# Substitutions in a minibinder against a HicB-like antitoxin domain

The target is the HicB-like antitoxin of toxin-antitoxin system domain-containing protein from Candidatus Taylorbacteria.

Target sequence: MNDKILKKYRNLLPARVTVVTRKTKMGFIAEVKEFAYCFTQGRSFGELVEMLNDAIFTYLDIPEKYRGRLGIYLPEKAVSEFNRARTQEAFLELVKKPNISKSIFSRVSLVPA

Starting binder: MKKIEKTKENQKEFKKLMDEYLKEKLKELGFDLKEFEKFGFKEISLDTPGLDFFEIIFDYIVKENGELGYIIISDLQRYVVKKMKKLQ

Predicted complex (target, then binder):
């Protein structure tokens, strides 16, 4: 039963989303192009990523209890560098841009097995 | 599942909901609504309506309210998403 429900929600989640991000004076704002009116904000890029995932799961009406098993959306270009670097500082350096416009976020599992 | 479409009608409703929510919240907190009227008249595109609206108000709300400003903005985002989905 829970496996069927989890598969249902997993099938709603695209493997990739396109995120338009802008830096503001007070932080970051972002919008998911594939989901109309799916936007968020964060005080740091790390918080923005966290809030972006919350916005996507909220848009798709995914209950909190399943979200931990559905993976996390991360910037696609940062995923391999993040895994190699293994530090927050390396992650922030990889996704830092002076003029952020559009980037691809890929959904990645946080719990391999 | 059916996605919300970016139509002229949905764009008008999005702007209406953003304006109504912010006006009520700013009034409850005692802010000058004349300053907020500037945000309500800005043009927003069909491409990135959330970004266009946020770019105008995000710094203002956070600057004037600090941590409470982030809560207001987060609540606004969730409120608008839920309302827009009900209209579909």

Binding was never measured; every structure and outcome here is a computed prediction.

1. The binder's Y becomes F at position 70. This variant is predicted to be a stronger binder than the starting design and becomes the incumbent, the best design so far. The ring stays against the target's R43 and trades Q41 for G42. The hydroxyl made no hydrogen bond to the target, so a plain hydrophobic ring may suit this site better.

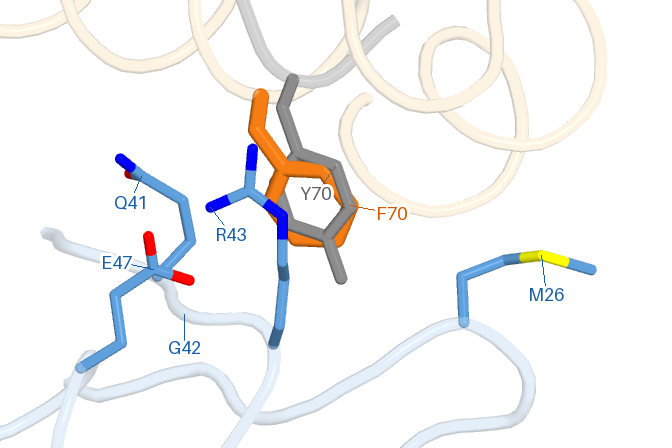
Y to F at position 70 near the target's M26, Q41, G42 and R43, with the old side chain gray, the new one orange and target residues blue. Only one of the repeated predictions is pictured each time, with dashes for its possible hydrogen bonds; the text follows the consensus of the predictions, so the two can differ.

2. After E to Q at position 5, F to L at 58 and E to V at 67, the binder is expected to lose much of its affinity, and the incumbent stays. The variant cannot be placed reliably. F58 lay against the target's M26, G27, I29 and Q41, and E67 formed a salt bridge with its R43; either loss could matter.

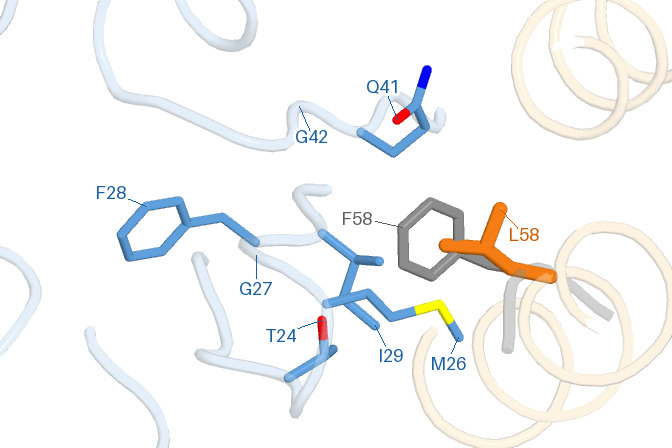
F to L at position 58, with the target's M26, G27, I29 and Q41.

3. With M to S at position 1 and F to E at 58, the variant is predicted to perform far worse than the incumbent and is dropped. Again no dependable complex emerges. M1 touched the target's L60, but the likelier culprit is a charge replacing the ring on a largely nonpolar patch.

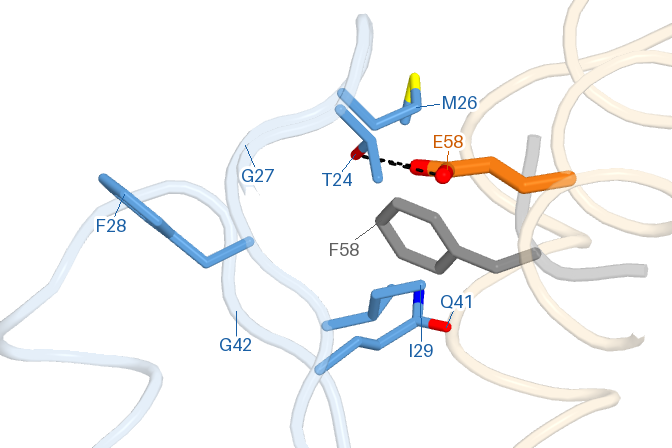
F to E at position 58, with the target's M26, G27, I29 and Q41.

4. Q to N at position 11 with G to P at 50 probably makes a better binder, by prediction, and both carry forward. N11 keeps a backbone hydrogen bond to the target's Y37 and adds side-chain contact. Where glycine only grazed the target's F39, proline rests against both Y37 and F39. Either substitution could improve the fit around these rings.

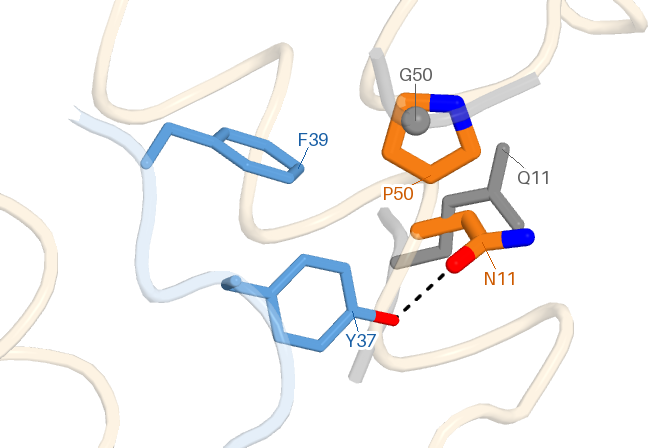
Q to N at position 11 and G to P at 50, with the target's Y37 and F39.

5. Together, E to V at position 5 and E to D at 55 appear highly detrimental to predicted binding and are discarded. Position 5 remains peripheral, while D55 keeps the salt bridge to the target's R22 and the contacts with T24 and I29. These similar contacts do not explain the loss.

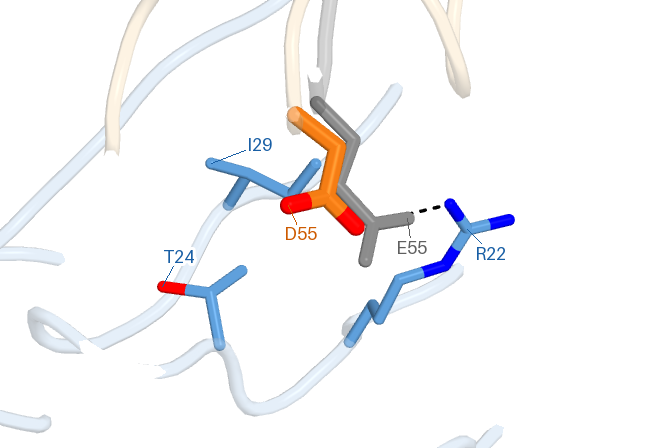
E to D at position 55, with the target's R22, T24 and I29.

6. The variant with T to I at position 7, L to R at 51 and K to L at 63 is expected to bind far less avidly than the incumbent, which stands. R51 gains a salt bridge to the target's E31 but loses I29 and brings positive charge near R22. The pose shifts. Positions 7 and 63 keep their contacts, so suspicion falls on the arginine.

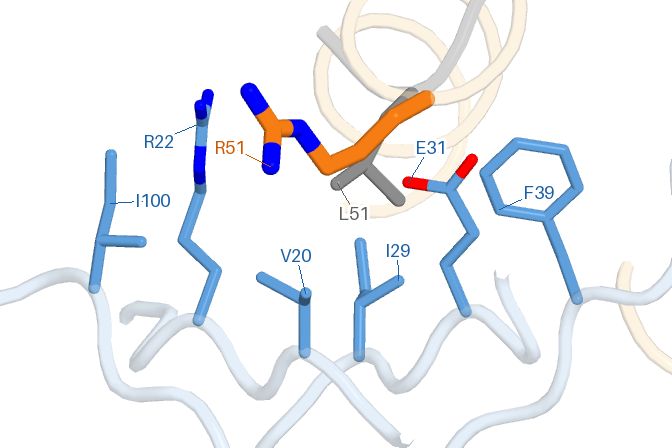
L to R at position 51, with the target's R22, I29, E31 and F39.

7. Combining P to N at position 50, D to E at 59 and V to Y at 62 gives a weaker predicted binder, which is set aside. E59 retains hydrogen bonds to the target's T24 and M26, and Y62 reaches its R43. N50, however, largely gives up the proline's hold on the target's Y37 and F39, which may outweigh the added contacts.

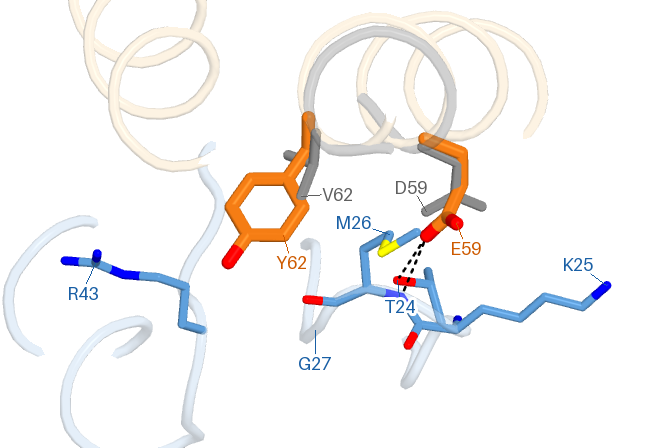
D to E at position 59 and V to Y at 62, with the target's T24, K25, M26 and R43.

8. After F to W at position 54 and D to V at 59, modelled affinity falls far below the incumbent's, and neither is kept. The variant finds no trustworthy placement. Tryptophan may fit poorly where F54 met the target's I29, F39 and T40, and valine's side chain cannot reproduce D59's hydrogen bonds.

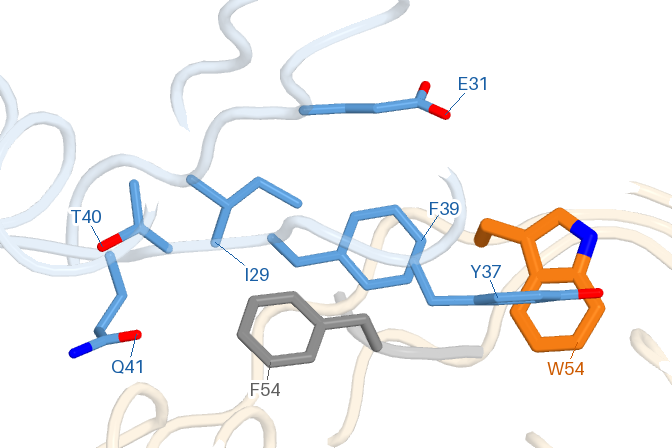
F to W at position 54, laid onto the earlier design's pose, with the target's I29, F39 and T40.

9. With E to L at position 55, S to V at 74 and M to A at 84, the variant is computed to perform much worse than the incumbent and is rejected. Its position on the target is uncertain. Leucine cannot form E55's salt bridge to the target's R22, and alanine shortens a side chain that touched its Y37. S74 made little contact.

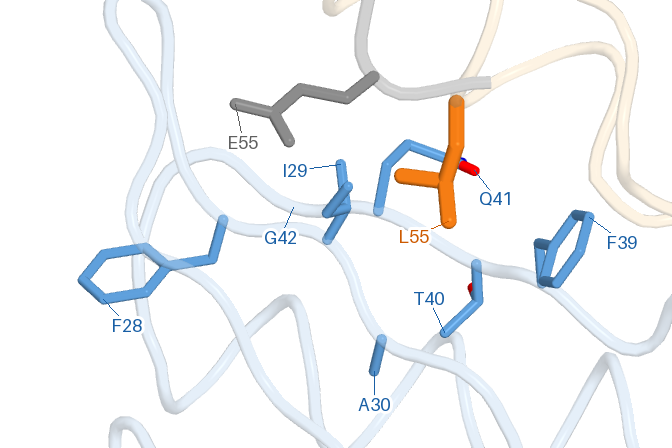
E to L at position 55, laid onto the earlier design's pose, with the target's I29, F39 and Q41.

10. E to A at position 55, D to F at 59 and I to M at 73 probably make a far worse binder, by prediction, so the incumbent holds. M73 still meets the target's Q41. A55 loses the salt bridge to its R22, and F59 touches M26 without hydrogen bonding. Removing these polar anchors is the likely cost.

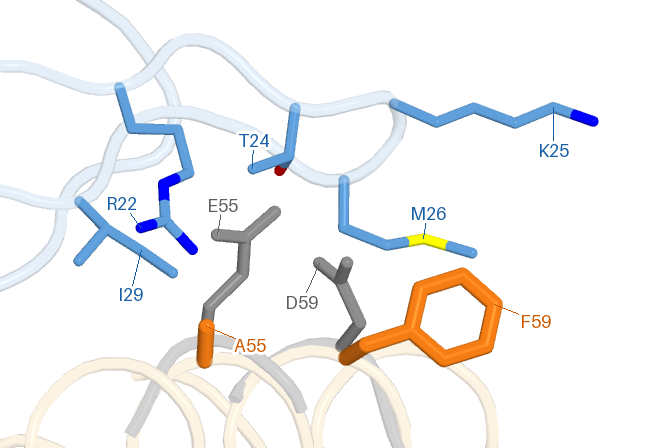
D to F at position 59 and E to A at 55, with the target's R22, T24, M26 and I29.

11. D to G at position 59 appears severely detrimental to predicted binding and is not retained. No convincing complex forms. This lone substitution isolates the importance of D59, which hydrogen bonds to the target's T24 and the backbone of M26. Glycine removes that side chain and may also loosen the binder's helix.

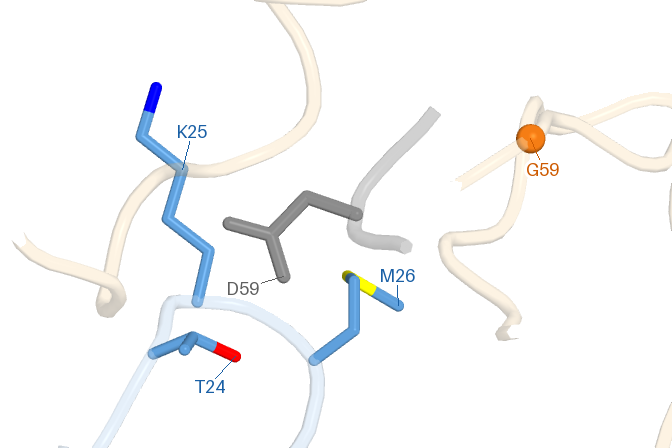
D to G at position 59, laid onto the earlier design's pose, with the target's T24, K25 and M26.

12. The variant with F to L at position 54, K to I at 63 and F to Y at 70 is expected to bind much less avidly than the incumbent and is dropped. L54 loses the target's T40, while I63 still touches its M26. The restored tyrosine gains hydrogen bonds to the target's M26 and Q41, a reminder that extra bonds do not guarantee a better prediction.

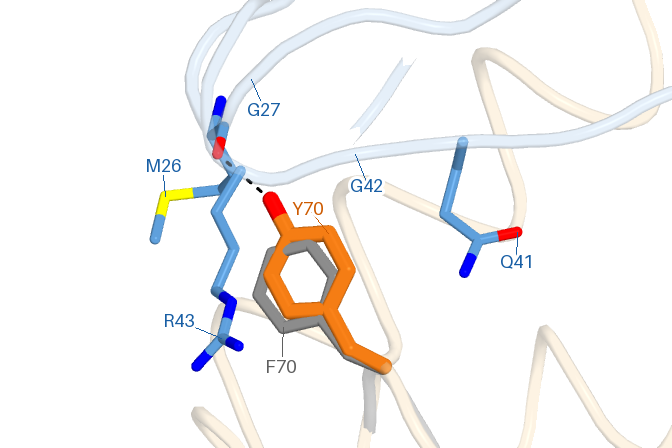
F to Y at position 70, with the target's M26, Q41, G42 and R43.

13. Combining F to W at position 54, D to N at 59 and L to A at 87 gives a far weaker predicted binder, leaving the incumbent in place. W54, like leucine, misses the target's T40. N59 keeps the hydrogen bond to its T24 but loses the one to M26's backbone. Position 87 has no lasting contact, so the other substitutions are likelier causes.

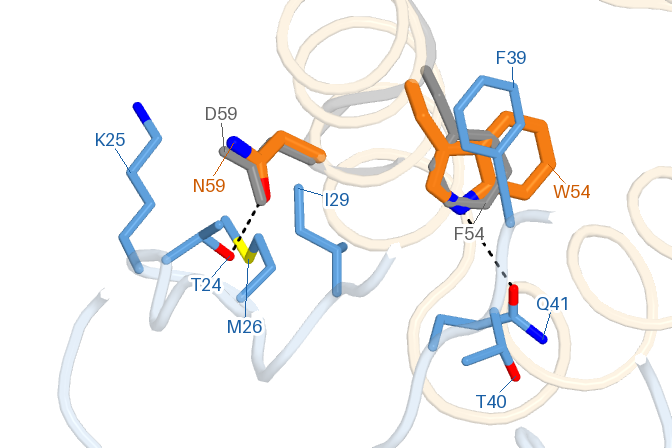
F to W at position 54 and D to N at 59, with the target's T24, M26, I29 and F39.

14. After M to N at position 1, the binder is predicted to gain affinity and becomes the incumbent. Methionine touched the target's L60, whereas asparagine makes no stable contact. The binder's I4 and K6 also lose contacts, while its F54 and F70 both reach the target's Q41. Any benefit seems indirect, and the contacts leave it largely unexplained.

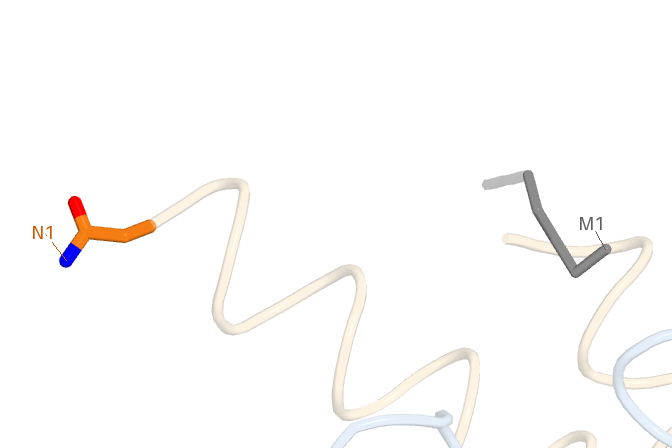
M to N at position 1, with the old binder laid onto the new pose and no target residue near enough to draw.

15. With K to R at position 6, L to F at 51 and G to R at 66, the variant is predicted to perform better than the incumbent and replaces it. F51 keeps leucine's contacts and adds the target's A30. At previously unengaged positions, R6 and R66 hydrogen bond to the backbones of the target's K33 and M26, respectively, despite nearby positive charges. Credit cannot be divided among the substitutions.

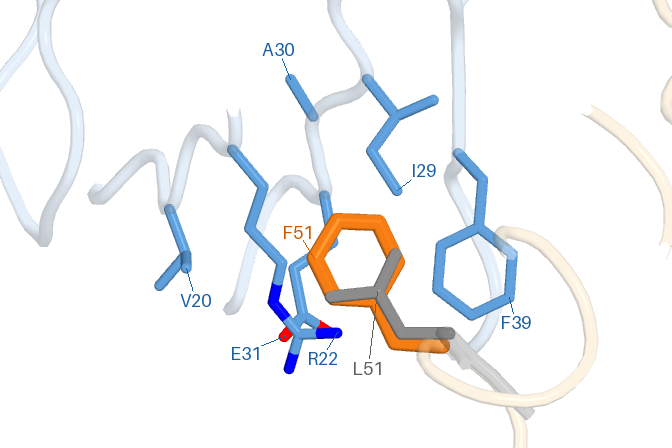
L to F at position 51, with the target's R22, I29, A30, E31 and F39.

16. L to I at position 22, K to P at 63 and K to R at 82 probably make a much worse binder, by prediction, and are discarded. The binder's position 22 stays off the interface, and R82 only brushes the target's D61. P63 loses contact with the target's M26 and may distort the binder's helix, though other replacements here also accompanied large predicted losses.

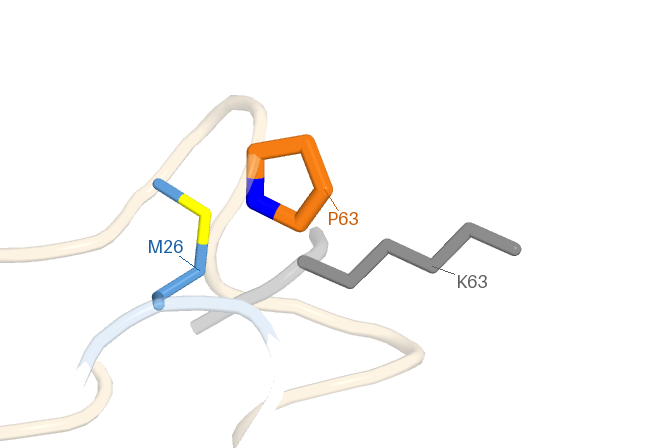
K to P at position 63, with the target's M26.

The best design comes from trial 15 and is predicted to bind far better than the start. It carries N1, R6, N11, P50, F51, R66 and F70.

Final binder: NKKIERTKENNKEFKKLMDEYLKEKLKELGFDLKEFEKFGFKEISLDTPPFDFFEIIFDYIVKENRELGFIIISDLQRYVVKKMKKLQ

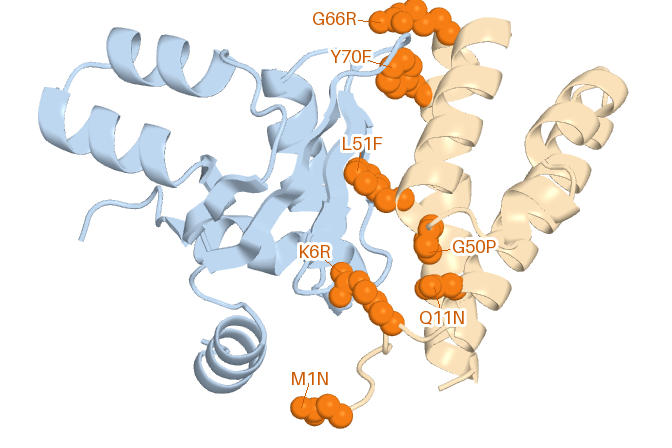
The final complex, with the target pale blue, the binder pale orange and side chains that differ from the start as orange spheres.

The predictions favor a hydrophobic core of phenylalanines at binder positions 51, 54 and 58, covering the target's I29 and its surroundings, with another at 70 against Q41, G42 and R43. They also favor the pair N11 and P50 by the target's Y37, the proline reaching F39 too.

Around this core, the preferred design has specific polar anchors: D52 and E55 pair with the target's R22, and D59 hydrogen bonds to its T24 and M26. The binder's R6 and R66 reach target backbone, while its R78 and K85, never varied, pair with the target's D54 and D61.

The predictions argue against charge at binder positions 51 or 58, resizing F54, and replacing E55, D59 or K63, even conservatively. Among these warnings, only the one against glycine at 59 rests on a lone substitution; the rest are inferred from combinations.